The target was the tRNA threonylcarbamoyladenosine biosynthesis protein TsaE, from the Bacteroidota/Chlorobiota group.

Target sequence: MSGKVLNILNNKLVTNSEDETTQLGAEFSQIFLKAGNVVALYGDLGSGKTRFVKGICKGLGFLENVTSPSFTIVNEYATKSVKIFHFDFYRVSSASEIVDIGFDDYIYDEGICVIEWADRVRDLLPPGRYDIYFRLGDSDTCREIEITKINCDSI

Starting nanobody, numbered sequentially along the chain: EVQLAESGGGLVEPGGSLRLSCAASGRPDSLDLMGWGRQAPGKQRELVATIWRFGFRNYVDSVKGRFTISRDNAKNTVYLQMNSLKPEDTAVYYCNAFSRQFGGDESDSWGQGTQVTVSS

Predicted structure:
């Protein structure tokens, strides 16, 4: 029996700087993420996805440099307790490319998958995951972030 | 199980201020996410403000610039400072807390509520 989820996931979260977006990512990972979880990120270029991923990694104990693997498609970061698989599907145009890199092997691993440009692979995502949407806000430094937990059960 | 006790509600004139407090007890670990929701007569409860474990704060648009959420870890208490109150802020205000315990168990609790009435 799942417990009642805090309504925070039904409201927009607002950040006003890159540091705040990183902080939010760190708090999100520490509060919500466990081994085996999948996080799908959606949003245009410059919307804050990579800053949020840096936050996730920091919150899980990875303190080295984090950059989007747009060319290599996937980076692996190791912490003392968990592996983080960071994907960027910006350059990917077909599901067959994703199957060819062994995406299913990563999804079924005990690590945490964090996927930028996840709309490119929506049909391949596992049913249990977090979907996080990033939009530009009212100013150059403002971002709007929406976190949805997908558990295949009705709310 | 976390127990939440709200206080500080009351009757206030438009433009006035109130400070709500919520004392948390019975928690086995730290509180990860705390917040305030409100429910006006005939409406659904809406989340008003949240404060995350490491200080990230978020507010709904209708209260930005007027309300400030804060927490005092020594007292296990979260506060909502409400300034420039308007009649549309009239509602029962509920404290909310979320924590993740070891092994992934989650605890989500709401207080009993405290009435805030803004009228002349």
């Amino acid at each position: 029996m799942s417990g009642k989820v805090l309504n925070i996931l039904n409201n927009k979260l607002v950040t006003n700087s890159e540091d705040e977006t990183t902080q939010l990512g760190a708090e999100f990972s520490q509060i919500f993420l466990k081994a085996g979880n999948v996080v799908a990120l959606y949003g245009d270029l410059g919307s804050g996805k990579t800053r949020f991923v840096k936050g996730i990694c920091k919150g899980l104990g990875f303190l080295e440099n984090v950059t989007s693997p747009s060319f290599t498609i996937v980076n692996e970061y190791a912490t003392k307790s968990v592996k983080i698989f960071h994907f960027d599907f910006y350059r990917v145009s077909s599901a067959s490319e994703i199957v060819d890199i062994g995406f299913d092997d990563y999804i079924y691993d005990e690590g945490i998958c964090v996927i930028e440009w996840a709309d490119r692979v929506r049909d391949l995502l596992p049913p249990g995951r977090y979907d996080i949407y990033f939009r530009l806000g009212d100013s150059d430094t403002c971002r709007e972030i929406e976190i949805t937990k997908i558990n295949c059960d009705s709310i | 199980e976390v127990q939440l006790a709200e206080s500080g509600g009351g009757l206030v004139e438009p433009g006035g201020s109130l400070r709500l407090s919520c004392a948390a007890s019975g928690r086995p670990d730290s509180l990860d996410l705390m917040g305030w929701g409100r429910q006006a007569p005939g409406k659904q409860r809406e989340l008003v403000a949240t404060i995350w474990r490491f200080g990230f704060r978020n507010y709904v648009d209708s209260v930005k610039g007027r309300f400030t959420i804060s927490r005092d870890n020594a007292k296990n208490t979260v506060y909502l400072q409400m300034n420039s109150l308007k009649p549309e802020d009239t509602a029962v205000y509920y404290c909310n807390a979320f924590s993740r315990q070891f092994g992934g168990d989650e605890s989500d609790s709401w207080g009993q509520g405290t009435q805030v009435t803004v009228s002349s």

Every structure here, and every rise, fall or lack of change in binding, was computed rather than measured.

The first candidate, W52I in CDR2, was computed to be strongly unfavorable. The tryptophan had lain against target I8, L13, L24, E27, F28, I31 and F32, whereas isoleucine yielded no reliable binding pose. It was probably too small to cover this broad, mostly hydrophobic patch.

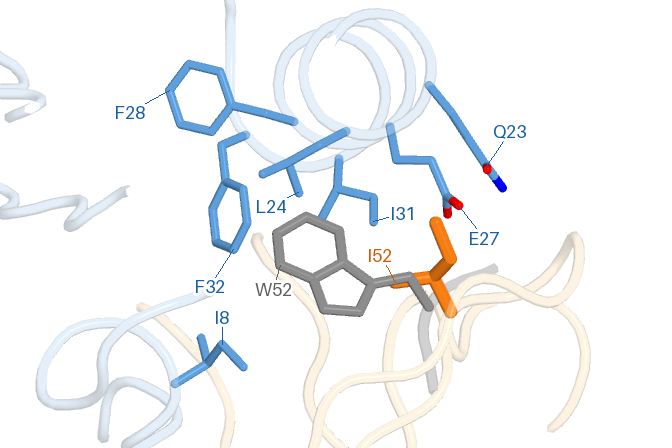
W52I laid onto the earlier pose near target L24, F28 and F32, with the old side chain gray, the new one orange and target residues blue. These views use one predicted model apiece and draw its polar contacts as dashes; the discussion ignores those that don't recur across predictions.

With L31F/D108E, computed binding went up, and this pair became the reference. In CDR3, the longer glutamate touched target L6, where aspartate had touched K4. Neither residue at CDR1 position 31 made a persistent contact, and the gain could not be assigned to either substitution alone.

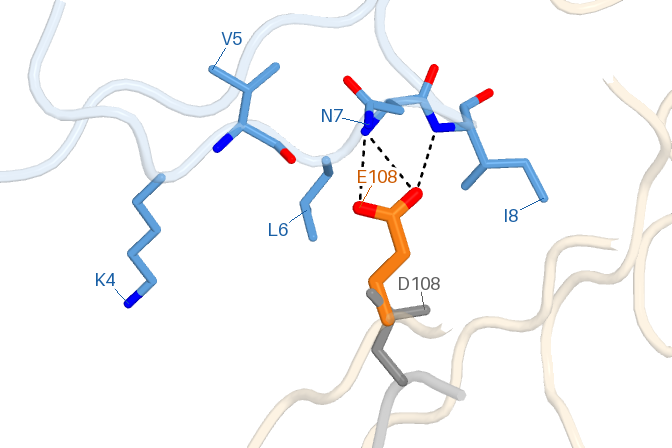
D108E beside target K4 and L6.

N58H/N96F sent computed binding sharply down. In CDR2, N58 had hydrogen-bonded to the backbone of target K12 and V14. Histidine kept the K12 bond and the contact with target L13, adding N11, but lost the V14 bond. Binder position 96 lost a marginal contact with target I8, and other contacts shifted, leaving the cause uncertain.

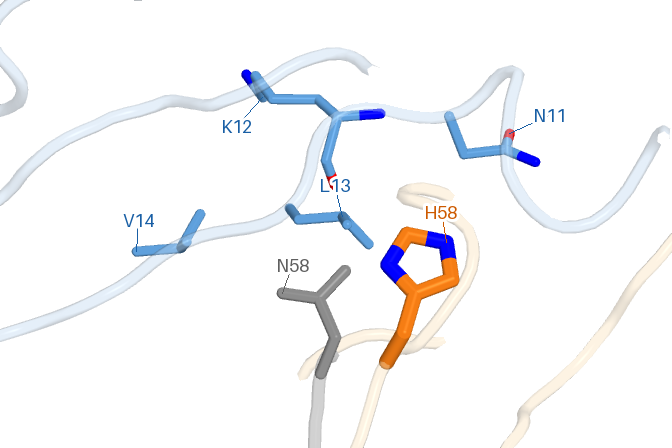
N58H beside target K12, L13 and V14.

G35Q/F56E was computed to be very unfavorable, and no trustworthy pose emerged. In CDR2, F56 had rested against target T15 and L24 while its backbone bonded to E27. A carboxylate may have suited this partly nonpolar spot near an acidic residue poorly, although replacing G35, which had no lasting target contact, could also have disturbed the fold.

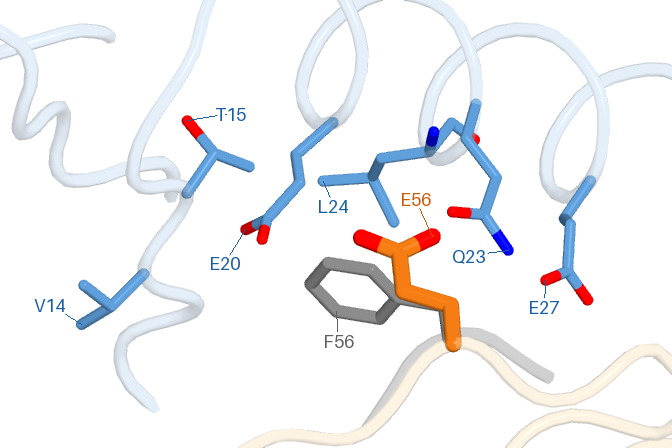
F56E laid onto the earlier pose near target T15, L24 and E27.

Computed binding rose with R100V in CDR3, which was carried forward. Arginine had touched target F32 and bonded to its backbone, but also brought positive charge close to target K34. Valine sat against target I31 and F32, suggesting that a compact hydrophobic contact without the repulsion outweighed the lost hydrogen bond.

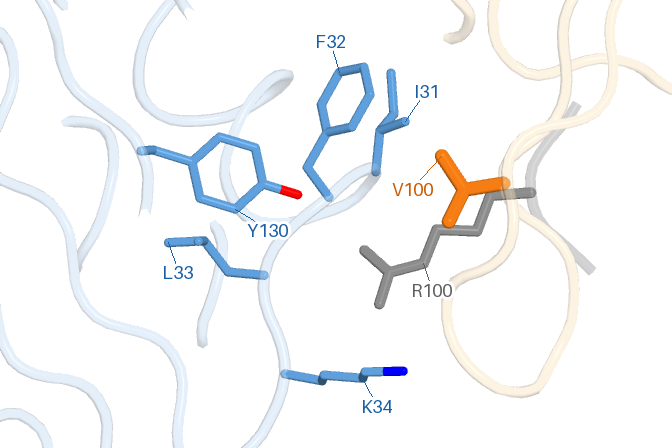
R100V beside target I31, F32 and K34.

For D32E/V100W, computed binding fell steeply. In CDR1, glutamate preserved the aspartate's contact with target I31, but tryptophan lost valine's hold on target I31 and F32. The backbone bond from binder R53 to target E27 also disappeared. The large ring may not have fitted, though its effect was not isolated.

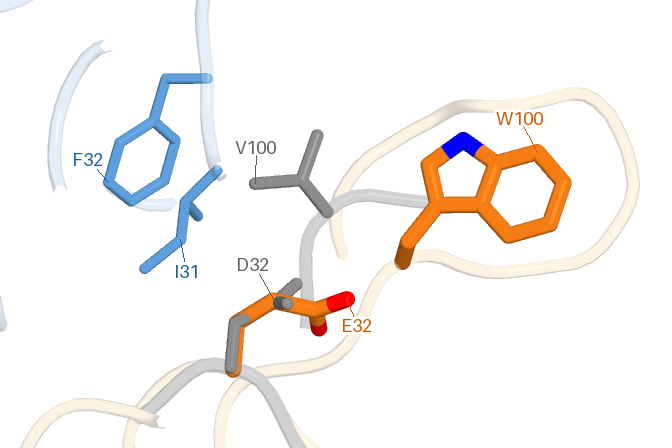
V100W and D32E near target I31 and F32.

W52F was computed to be unfavorable. Phenylalanine still met target L24, E27 and I31 but no longer reached L13, F28 or F32, and binder L33 and T50 lost contacts too. Together with W52I, this suggested that the site needed the full breadth of tryptophan's fused rings.

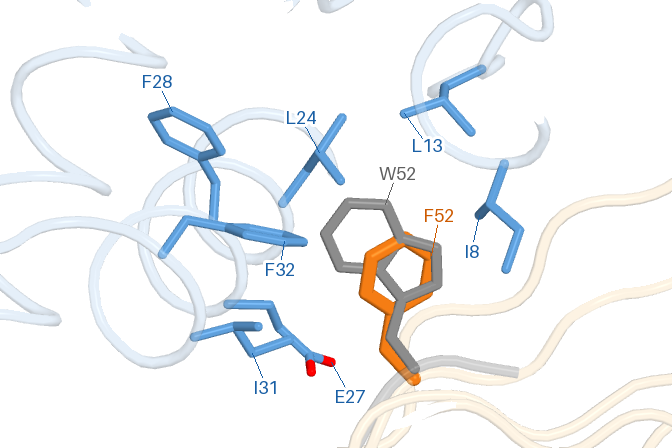
W52F among target L13, L24, F28, I31 and F32.

N58L/F98I brought a large drop in computed binding. Leucine touched target I8 and L13, but its side chain could not form asparagine's hydrogen bonds. In CDR3, position 98 exchanged contacts with target I8 and F32 for one with V5. Either loss could have mattered.

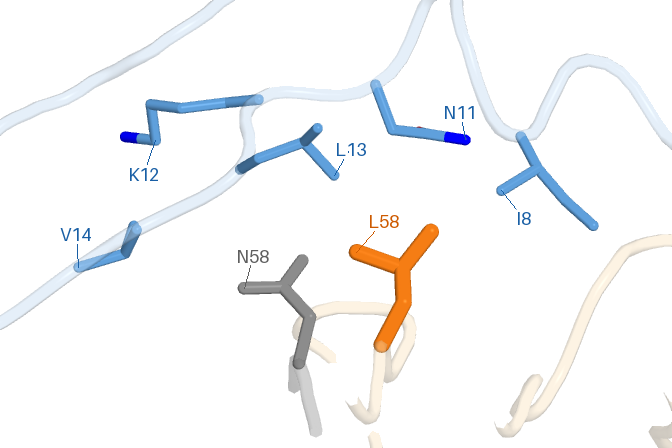
N58L near target I8, K12, L13 and V14.

On its own, N58V was computed to be highly unfavorable. Valine kept the contact with target L13 but lost the bonds to K12 and V14, while binder L33 separated from target F32. This single substitution suggested that nonpolar contact could not replace an amide pairing with the target's backbone.

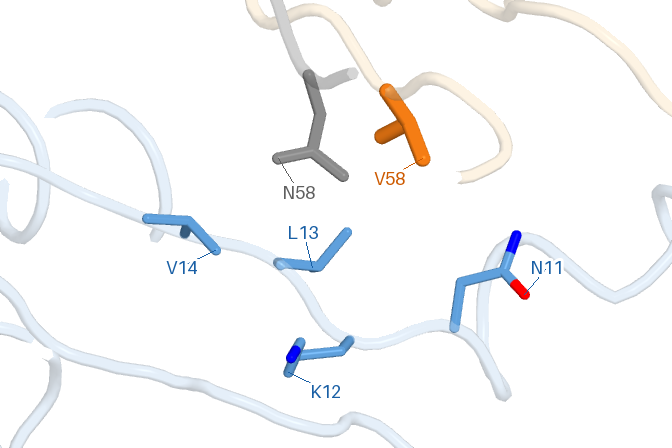
N58V beside target K12, L13 and V14.

P28I left computed binding essentially unchanged and was not kept. Neither side chain at this CDR1 position consistently reached the target, which fitted the neutral result.

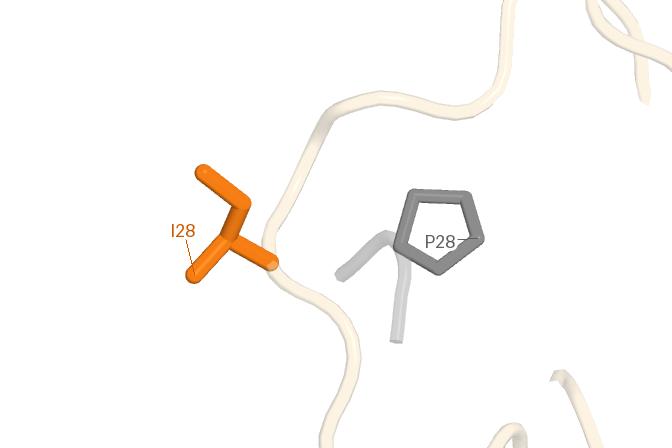
P28I, with the old binder laid onto the new pose and no target residue close enough to draw.

R53P/S99V was computed to be favorable and became the reference. In CDR2, proline gave up arginine's backbone bond to target E27 and settled against target I31, which now also met binder F31 instead of binder D32. Position 99 in CDR3 made no stable target contact before or after. Proline may have added nonpolar contact and stiffened the loop, but the valine might also have contributed indirectly.

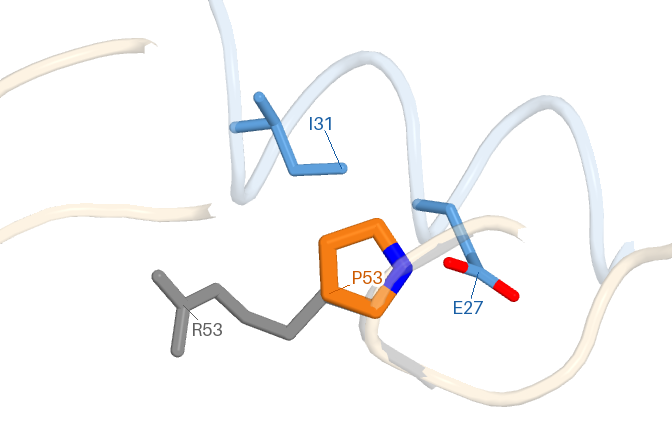
R53P beside target E27 and I31.

Computed binding went far down with F54N, for which no dependable pose was found. In CDR2, F54 had lain against target E27 and Q30, with backbone bonds to Q23 and E27. Asparagine could in principle make the same backbone bonds, so the ring itself probably helped seat the loop on this helix.

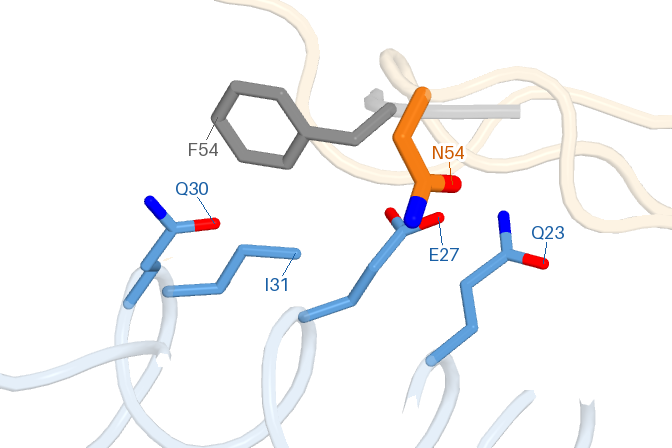
F54N laid onto the earlier pose near target Q23, E27 and Q30.

P53M/N58Y was computed to be heavily unfavorable. Methionine only grazed target E27 and I31, replacing proline's firmer contact with I31. Tyrosine touched target K12 and L13 and bonded to the K12 backbone but, like every replacement for N58, lacked the V14 bond. Binder W52 also lost target I31, and binder F54 gained that contact while losing its bond to Q23.

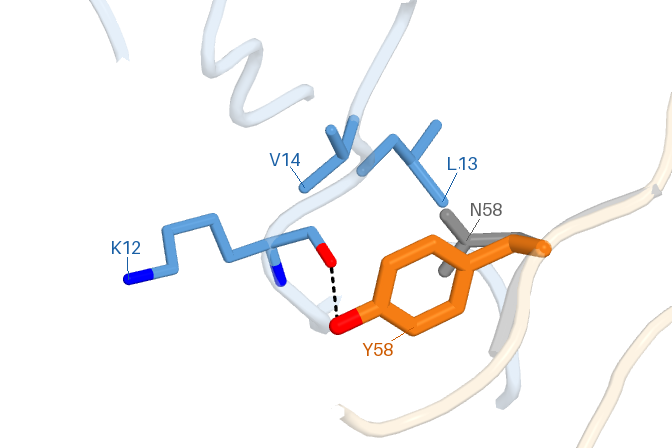
N58Y beside target K12, L13 and V14.

With P53S/F54T, computed binding dropped greatly and the complex could not be modelled reliably. Small polar side chains replaced both the proline against target I31 and the ring against target E27 and Q30. The result agreed with F54N, although the serine's share was unknown.

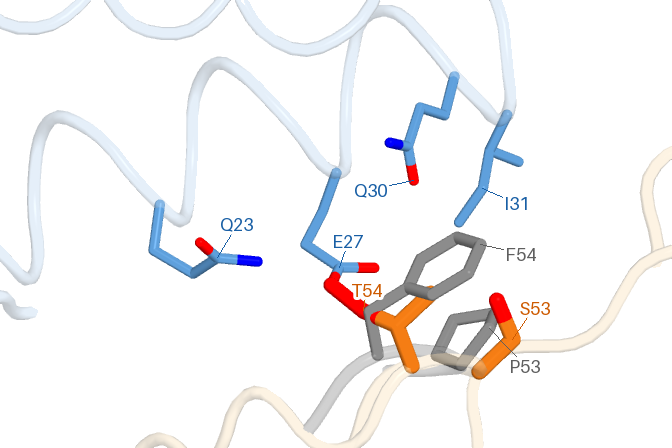
F54T and P53S laid onto the earlier pose near target E27, Q30 and I31.

F31L/E106W produced a steep decline in computed binding. Restoring leucine removed the phenylalanine's contacts with target Q30 and I31. In CDR3, tryptophan touched target L6 but sacrificed glutamate's salt bridge to K149. Both losses were plausible causes.

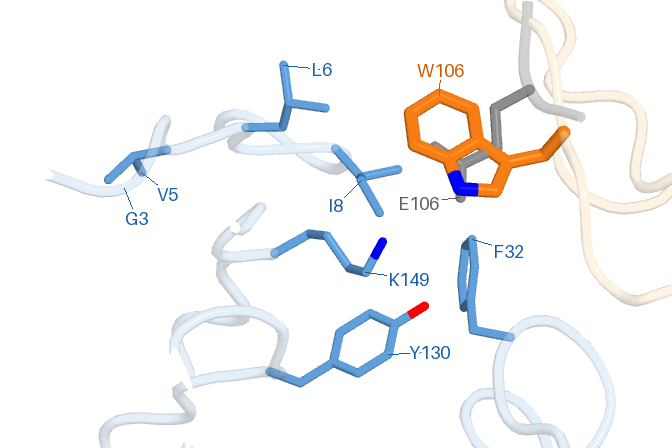
E106W near target L6 and K149.

The best design carried L31F/R53P/S99V/R100V/D108E. Its computed binding was far above that of the start, and its modelled interface was confident.

Final sequence: EVQLAESGGGLVEPGGSLRLSCAASGRPDSFDLMGWGRQAPGKQRELVATIWPFGFRNYVDSVKGRFTISRDNAKNTVYLQMNSLKPEDTAVYYCNAFVVQFGGDESESWGQGTQVTVSS

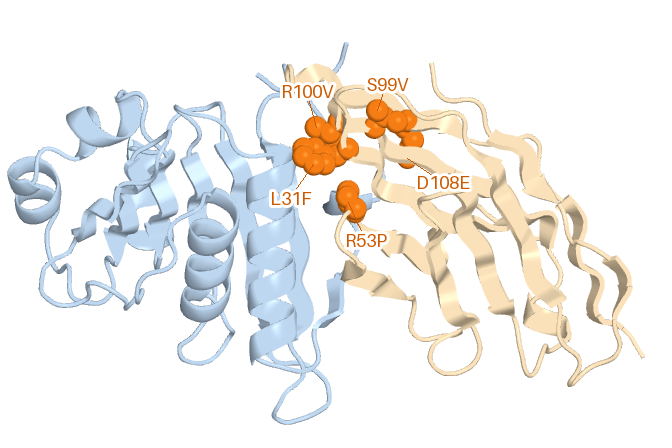
The whole final complex, with the target pale blue, the binder pale orange and side chains that differ from the start as orange spheres.

Overall, the predictions favored a binder anchored by CDR2. They called for tryptophan at 52 across the hydrophobic patch around target L24, F28, I31 and F32, an aromatic ring at 54 against target E27 and Q30, and asparagine at 58 to bond with the backbone of target K12 and V14. A compact hydrophobic residue at binder position 100 suited target I31 and F32.

Less certainly, because they changed only in pairs, the predictions favored binder F31 and P53 against target I31, binder F56 and F98 on neighboring hydrophobic surfaces, and binder E106 opposite target K149. They argued against smaller side chains at 52, small polar ones at 54, replacements at 58 that lost the V14 bond, and positive charge or, tentatively, a bulky ring at 100.